Editing a minibinder against Arabidopsis WHY3

The target was the chloroplast single-stranded DNA-binding protein WHY3 of Arabidopsis thaliana: QNAEVSSPRFYVGHSIYKGKAALTIEPRAPEFVALESGAFKLTKEGFLLLQFAPAAGVRQYDWSRKQVFSLSVTEIGNLVSLGPRESCEFFHDPFKGKGSDEGKVRKVLKVEPLPDGSGRFFNLSVQNKLLNVDESVYIPITKAEFAVLISAFNFVLPHLIGWSAFANSIKPEDSNRLNNASPKYGGDYEWSR

The starting design was a helical minibinder of 77 residues: MEDDSGKTREELLEDYIDVLRKEPMSLSEHTNYADAFLQVYPKVSKADIVAAYAEADPELLEHMRWVLSDDEDDLLN

The predicted pose of the binder on its target:
Amino acid sequence: QNAEVSSPRFYVGHSIYKGKAALTIEPRAPEFVALESGAFKLTKEGFLLLQFAPAAGVRQYDWSRKQVFSLSVTEIGNLVSLGPRESCEFFHDPFKGKGSDEGKVRKVLKVEPLPDGSGRFFNLSVQNKLLNVDESVYIPITKAEFAVLISAFNFVLPHLIGWSAFANSIKPEDSNRLNNASPKYGGDYEWSR
Amino acid sequence: MEDDSGKTREELLEDYIDVLRKEPMSLSEHTNYADAFLQVYPKVSKADIVAAYAEADPELLEHMRWVLSDDEDDLLN
Repeated sequence: QNAEVSSPRFYVGHSIYKGKAALTIEPRAPEFVALESGAFKLTKEGFLLLQFAPAAGVRQYDWSRKQVFSLSVTEIGNLVSLGPRESCEFFHDPFKGKGSDEGKVRKVLKVEPLPDGSGRFFNLSVQNKLLNVDESVYIPITKAEFAVLISAFNFVLPHLIGWSAFANSIKPEDSNRLNNASPKYGGDYEWSR
Repeated sequence: MEDDSGKTREELLEDYIDVLRKEPMSLSEHTNYADAFLQVYPKVSKADIVAAYAEADPELLEHMRWVLSDDEDDLLN
């Protein structure tokens, strides 16, 4: 096995539960390939997986009917850059460029301020022309809940583009070794021993 | 549950594999594509999609296995 690539993952996500729907947001790690040199190259950026489940009763949610919307790094950037009264909208055609099914499924995620200033709505609209499905899942998000999301998104963005792998490779000793003639056991450093 | 493709499950899976081999996709695009395909073609199972990745793009197999697993819902929620 590529044991460290396929080692047990942390099961992390953040959920917001409301009367009509729940929203779970999960970060997904980027992918790397090992080069013959022994180095690693980023091949695919990570992303955020959004899952919307309609309510199925009091504090119960039907995850078998969930709708999925995955946000790329740039889409996350649009979210974190929103001003207080700005909206954003993301359009996905999962079949775009993939032959005869193009246009048959259309998803729109809208993030919009609530009129009373209490927070925002996330609204995922899904049209599936092949099964004649047209549904929306709405979830109101308080100011505090949105602030948590934006803080988390800003934290995770550099990890999704692979910079945590780079950052974790930098050690004070490692970054000094190429420029030091004697790291901590050399002639230049003998007075510090 | 019905689809209007007129294609067999095997023909649909061949189409899926063709996309994997021809179309460069991001991880988020793979996730969105798999989800949409399963919603549109009820005769195709999650196991079928996982097998398509095993055949055509094994480097993404573990990613897709997790994203498509029923265990995700239990572990996150």

The site spanned several target strands and their adjoining loops. Binder helix 2 lay across target F47, V68 and S70 and reached the loop carrying P94, F95 and K98. Binder helices 4 and 5 met a mixed aromatic and charged surface that included target Y11, E26, R28, W63 and K66. All structures and effects came from computational assessment of the interface, with no experimental measurement. Each design was made from, and compared with, the best so far, called the incumbent.

Design 1 introduced Y33W in helix 2, and the modelled interaction got stronger. Tyrosine and tryptophan both lay against target F95 and K98. With the partners unchanged, the likely explanation was that the broader indole ring better covered the phenyl ring and the hydrocarbon stem of the lysine. This design became the incumbent.

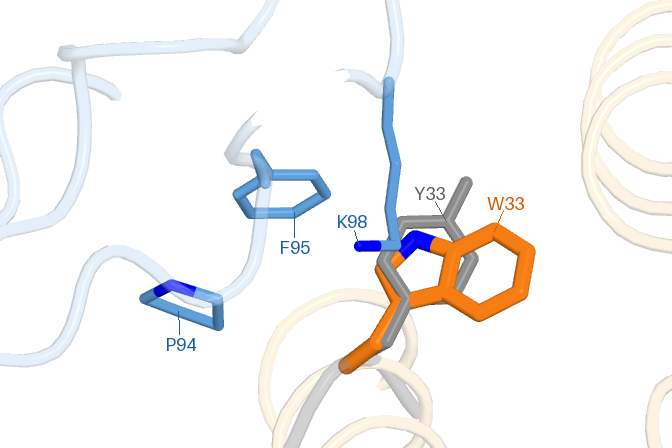
Y33W beside target P94, F95 and K98, with the old side chain in gray, the new one in orange and target residues in blue. Dashes in these pictures mark polar contacts in a single prediction; a bond that most other predictions lack is treated as absent in the text.

Design 2 carried A36R, one turn further along helix 2, and was computed to be strongly unfavorable. The alanine had rested against target P94 and F95, whereas the edited binder could not be placed with confidence. A long, charged side chain probably did not fit where a methyl group had met two rings. The edit was discarded.

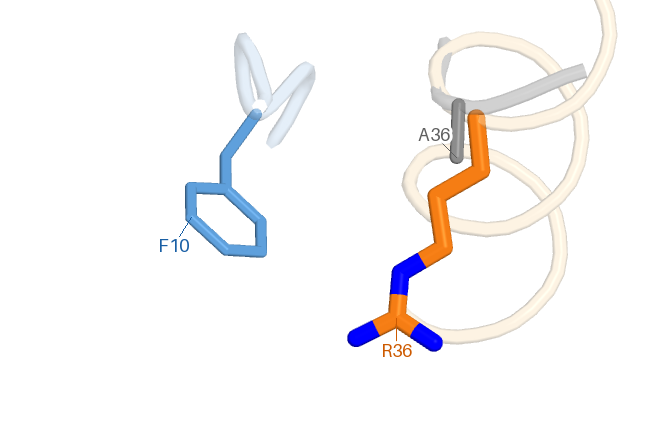
A36R with target F10, the old binder superimposed on the new pose.

Design 3 combined E23H, E59K and W66Y, and was expected to reduce affinity greatly. In the incumbent, loop residue E23 had only grazed target G97. On helix 4, E59 had brushed target E31 and V33, while W66 lay against target Y11 and R28. No reliable binding arrangement emerged after the edits, so the contacts could not show which was responsible. None was kept.

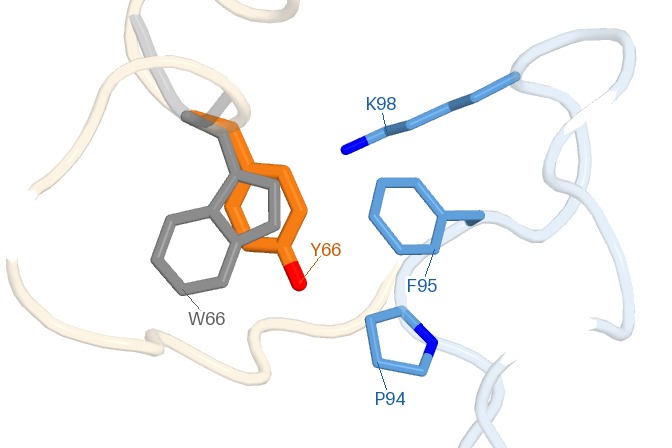
W66Y with target P94, F95 and K98, the old binder superimposed on the new pose.

Design 4 made the edit S28A in helix 2, which was computed to be slightly favorable. Alanine sat against target F47 and S70, as serine had. The hydroxyl had formed no hydrogen bond with the target, so removing it may have made burial beside a phenyl ring less costly, and alanine also suits a helix. The new incumbent carried Y33W and S28A.

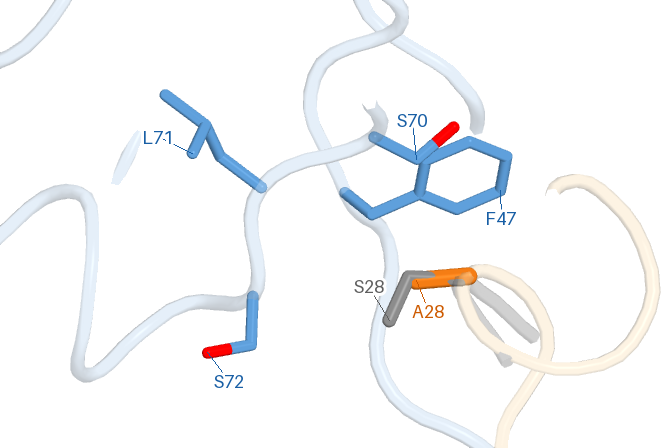
S28A near target F47, S70, L71 and S72.

In design 5, with V19T, W33Y and W66Y, the modelled interaction got weaker. Threonine in helix 1 kept valine's contact with target K98, and Y33 still met target F95 and K98, although binder F37 lost touch with F95. Where W66 had leaned on target R28, tyrosine also reached R9 and Y11 and hydrogen-bonded to E26. Undoing Y33W plausibly contributed to the loss, but the edits were not separated. The incumbent stayed.

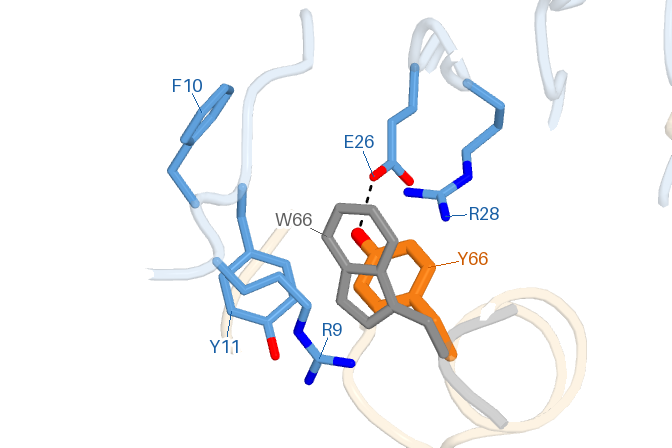
W66Y among target R9, Y11, E26 and R28.

Design 6 brought together M25T, W66I and D73W, and was computed to be unfavorable. Loop residue M25 had touched target K98 and made a backbone hydrogen bond to target K44, while threonine held no lasting contact. Position 66 moved from target R28 to L49, and position 73 in helix 5 exchanged a salt bridge with target K66 for contact with R9. The whole binder shifted as well, so no single lost interaction could be blamed. These edits were dropped.

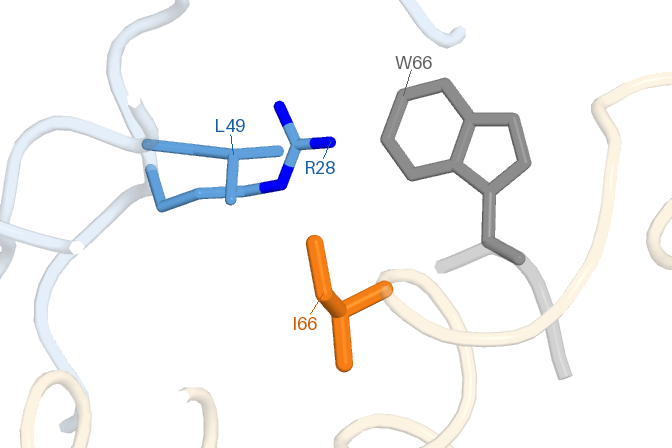
W66I with target R28 and L49, the old binder overlaid on the new pose.

Design 7 contained V19W, E72W and N77Y, which together were expected to reduce affinity. W19 spread from target K98 onto G97 and G99. W72 lay against target Q51 and K66, giving up a salt bridge with R28 but also a like-charge approach to E26. Terminal Y77 left target T24 and W63 for Y17, Y61 and the backbone of R59. Binder D73 also lost its salt bridge to target K66, and the new aromatic contacts apparently did not repay what they displaced. The incumbent was retained.

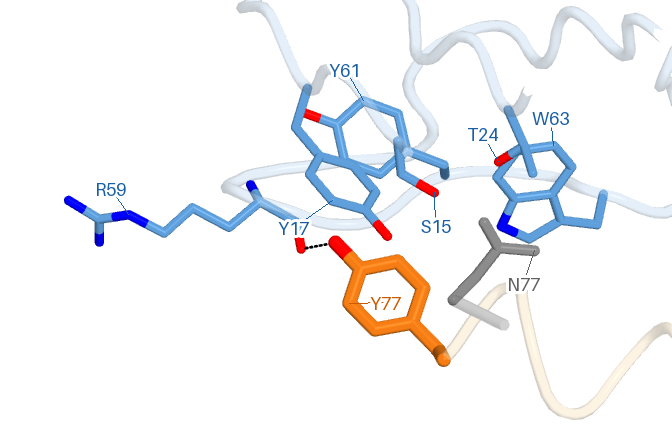
N77Y near target Y17, T24, R59, Y61 and W63.

Design 8 joined W33Y, W66Y and L75D, and the modelled interaction weakened. Y33 kept target F95 and K98 as partners, but binder F37 again parted from F95. Y66 added contact with target Y11 and a hydrogen bond to R28, whereas aspartate at 75 in helix 5 lost leucine's hold on Y11. Reduced nonpolar contact at 33, 75 or both could have explained the result. Nothing was carried forward.

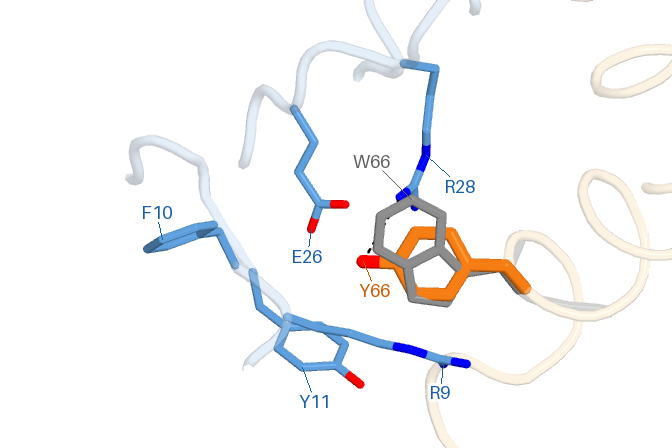
W66Y beside target R9, Y11, E26 and R28.

Design 9 placed T31F in helix 2 and was computed to be about neutral. Threonine had touched target F47, and phenylalanine extended to L49 and V68 as well. However, neighboring binder N32 lost its hydrogen bonds to target H92 and the S70 backbone. The added hydrophobic contact may have been offset by this polar loss, and T31 remained.

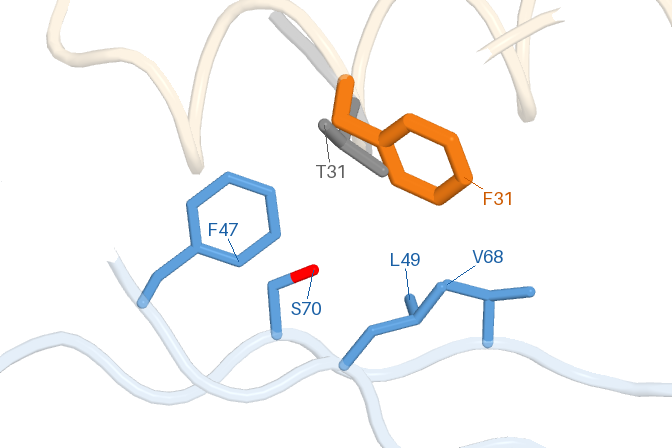
T31F with target F47, L49, V68 and S70.

Design 10 carried E72D in helix 5, an edit expected to reduce affinity slightly. Glutamate had formed a salt bridge with target R28 while lying near the like-charged E26. The shorter aspartate left both and rested against target Y11. Losing the bridge may have cost more than the relief from repulsion returned, although binder N32 and D35 also lost their respective links to target H92 and K107. E72 was kept.

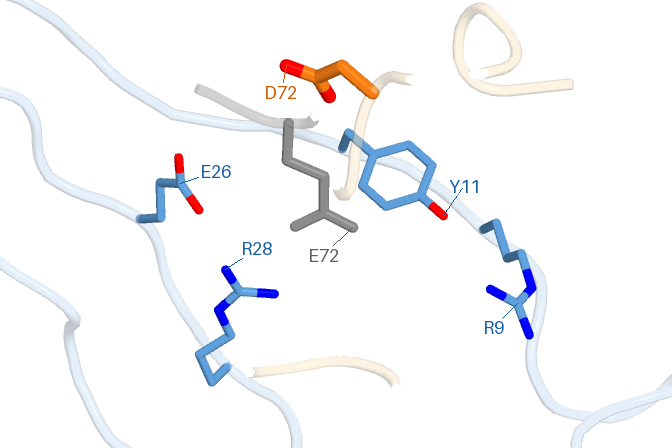
E72D near target R9, Y11, E26 and R28.

Design 11 made the edit L75D alone, and the modelled interaction got weaker. Leucine had lain against target Y11, but aspartate found no steady partner. Nearby, binder D73 lost its salt bridge to target K66, and binder L76 left target V12. A nonpolar side chain against the tyrosine ring probably helped seat helix 5, and its removal could have accounted for the result of design 8 too. Leucine stayed.

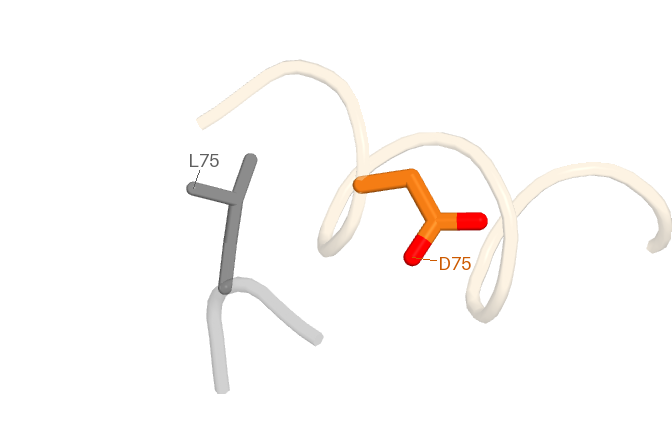
L75D with the old binder overlaid on the new pose and no target residue near enough to draw.

Design 12 combined N32D, Q39E and W66Y, and was expected to enhance affinity slightly. In helix 2, D32 preserved asparagine's hydrogen bonds to target S70, its backbone and H92, and added contact with F69. E39 traded a hydrogen bond to the backbone of target K66 for contact with L131. Y66 touched target Y11 as well as R28. Against these gains, binder D35 lost its salt bridge to target K107, and binder L76 left target V12 and E26. A carboxylate at 32 may have been a better hydrogen-bond acceptor, but no edit could be credited alone. All three entered the incumbent.

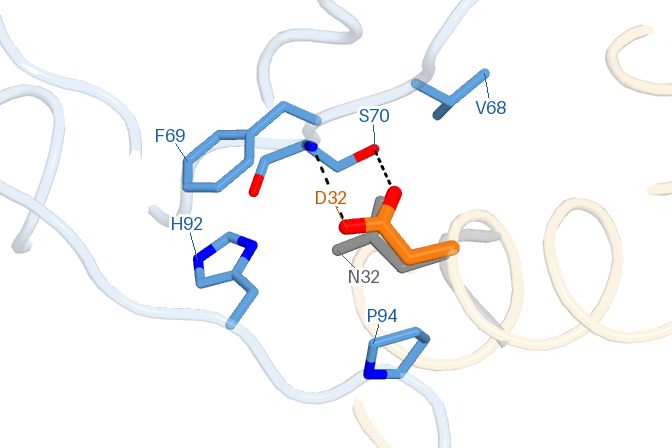
N32D among target V68, F69, S70, H92 and P94.

With E2S, E23H and T31F, design 13 left the modelled interaction essentially unchanged. Position 2, near the amino terminus, had no stable target partner in either form. H23 settled against target G97 and K98, where glutamate had only skimmed G97, and F31 again reached beyond target F47 to L49 and V68. Binder L27 and Y66 lost contact with target E31 and Y11, respectively, perhaps cancelling those additions. The incumbent stood.

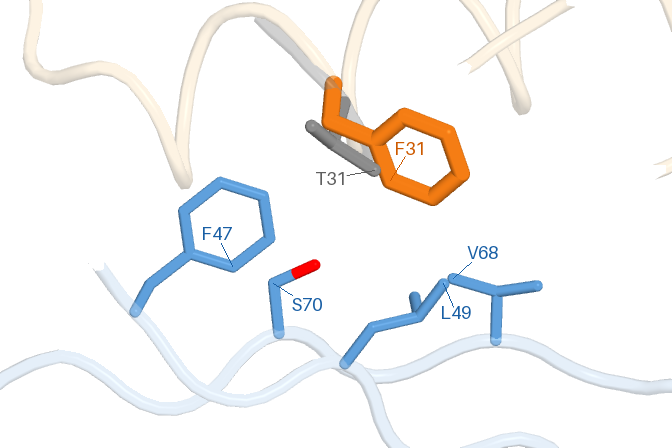
T31F beside target F47, L49, V68 and S70.

Design 14 carried S5A, T31F and W33Y, and was computed to be roughly neutral. Loop position 5 stayed clear of lasting contact, and Y33 retained target F95 and K98. F31 added target L49 to F47, while binder D32 lost its hydrogen bond to the target S70 backbone. Tyrosine at 33 brought no net penalty here, which suggested that tryptophan's advantage depended on its surroundings or was balanced by the other edits. The set was not adopted.

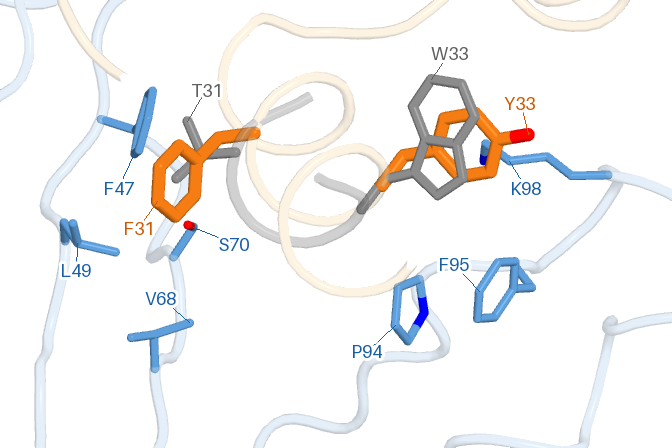
T31F and W33Y with target F47, L49, S70, F95 and K98.

Design 15 applied T31F alone to the incumbent, and predicted affinity was about the same. The ring covered target F47, L49 and V68, but binder D32 lost its close fit against target S70 and its bond to that backbone. As in design 9, a larger side chain at 31 seemed to gain contact at its neighbor's expense. Threonine was retained.

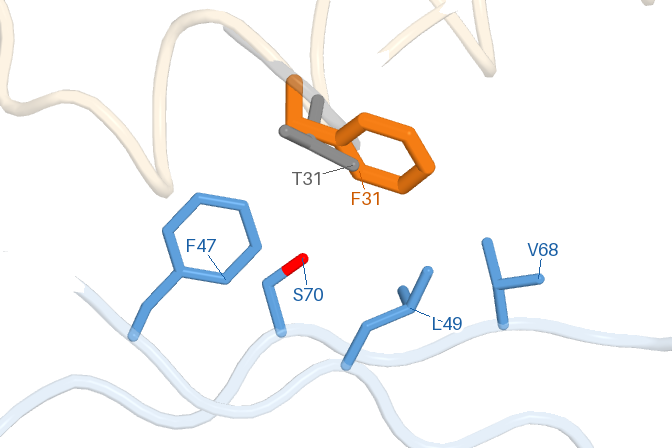
T31F near target F47, L49, V68 and S70.

Design 16 introduced E23H alone and was expected to leave affinity much as it was. Glutamate had been at the limit of contact with target G97, and histidine leaned on target K98. Such a contact between loops at the rim probably buried too little surface to matter. The edit was not kept.

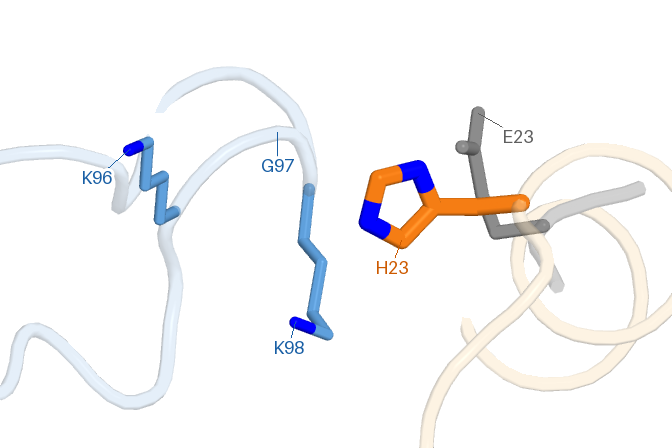
E23H beside target K96, G97 and K98.

In design 17, the edit was A36L, and the modelled interaction became much weaker. Leucine kept alanine's contacts with target P94 and F95 and reached V105. Yet binder D32 lost its hydrogen bond to the target S70 backbone, and binder M25 left target K98. Since leucine is uncharged, bulk was the likely problem it shared with arginine, perhaps wedging helix 2 out of its close fit. A36 remained.

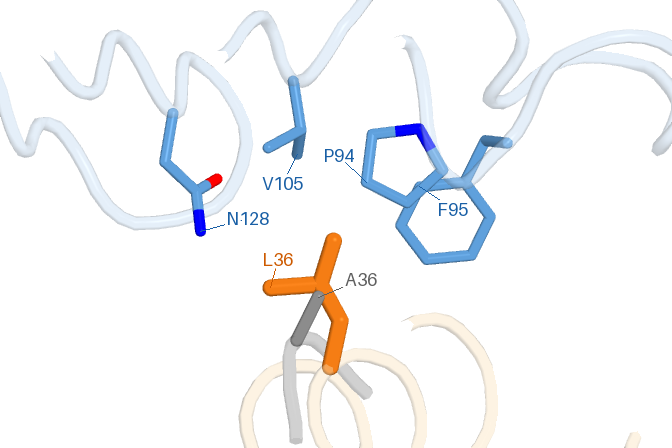
A36L among target P94, F95, V105 and N128.

Design 18 combined A36W, H63E and L76I, and was computed to be strongly unfavorable. W36 extended past target P94 and F95 to V105, K107, V126 and N128. In helix 4, the marginal contacts of H63 gave way to a salt bridge with target R28 and a like-charge approach to E31. In helix 5, position 76 moved from target T24 and W63 to Y11, V12 and E26. Binder D32 again fitted less closely against target S70. The single edits at 36 made crowding there the leading explanation, though the other edits may have contributed. All were discarded.

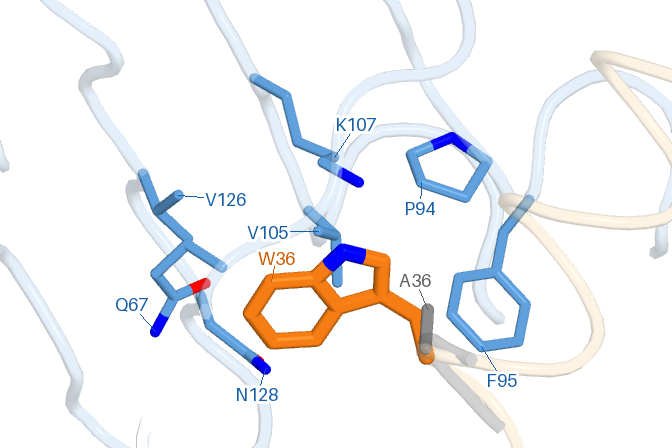
A36W with target P94, F95, V105, K107, V126 and N128.

Design 19 carried E23Y, with no appreciable change in the modelled interaction. Tyrosine, like glutamate, only brushed target G97. The similar results for glutamate, histidine and tyrosine suggested that this loop position contributed little, and the incumbent was unchanged.

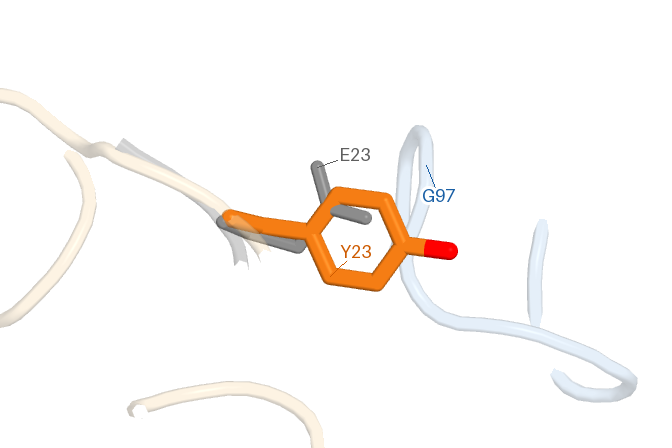
E23Y beside target G97.

The best overall was design 12, which carried S28A, N32D, Y33W, Q39E and W66Y. Its interface was predicted with confidence, and its modelled interaction was far stronger than that of the starting design.

Its sequence was: MEDDSGKTREELLEDYIDVLRKEPMSLAEHTDWADAFLEVYPKVSKADIVAAYAEADPELLEHMRYVLSDDEDDLLN

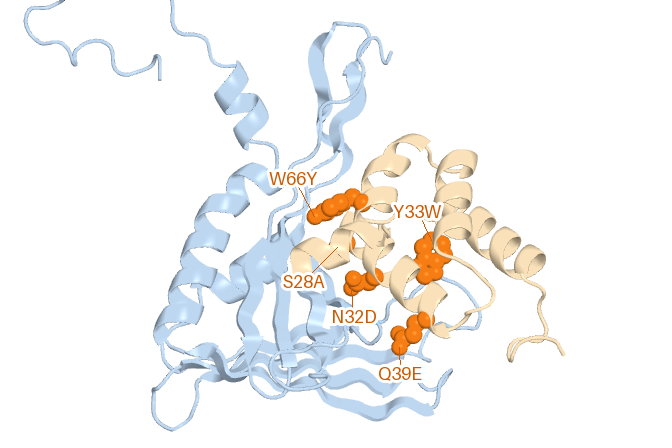
The final complex, with the target in pale blue, the binder in pale orange and side chains that differ from the start as orange spheres.

The predictions favored a closely seated helix 2. Binder L27, A28 and T31 covered target F47, with alanine slightly preferred to serine at 28. Position 32 supplied a short polar side chain for hydrogen bonds to target S70 and H92. A large aromatic at 33, tryptophan in the direct comparison, met target F95 and K98, and alanine at 36 fitted against target P94 and F95. Outside this helix, leucine at 75 was preferred to aspartate against target Y11, while binder M25 and an aromatic at 66 maintained contact with target K44 and R28, respectively. D32, E39 and Y66 in the binder were supported only as a group.

Above all, the predictions disfavored enlarging binder position 36. They also went against an acid at 75 and, mildly, a shorter side chain at 72, and they offered no reward for rings at 23 or 31. For this target, they favored modest edits that preserved the fit of helix 2 and its hydrogen bonds over bulky ones that simply reached more residues.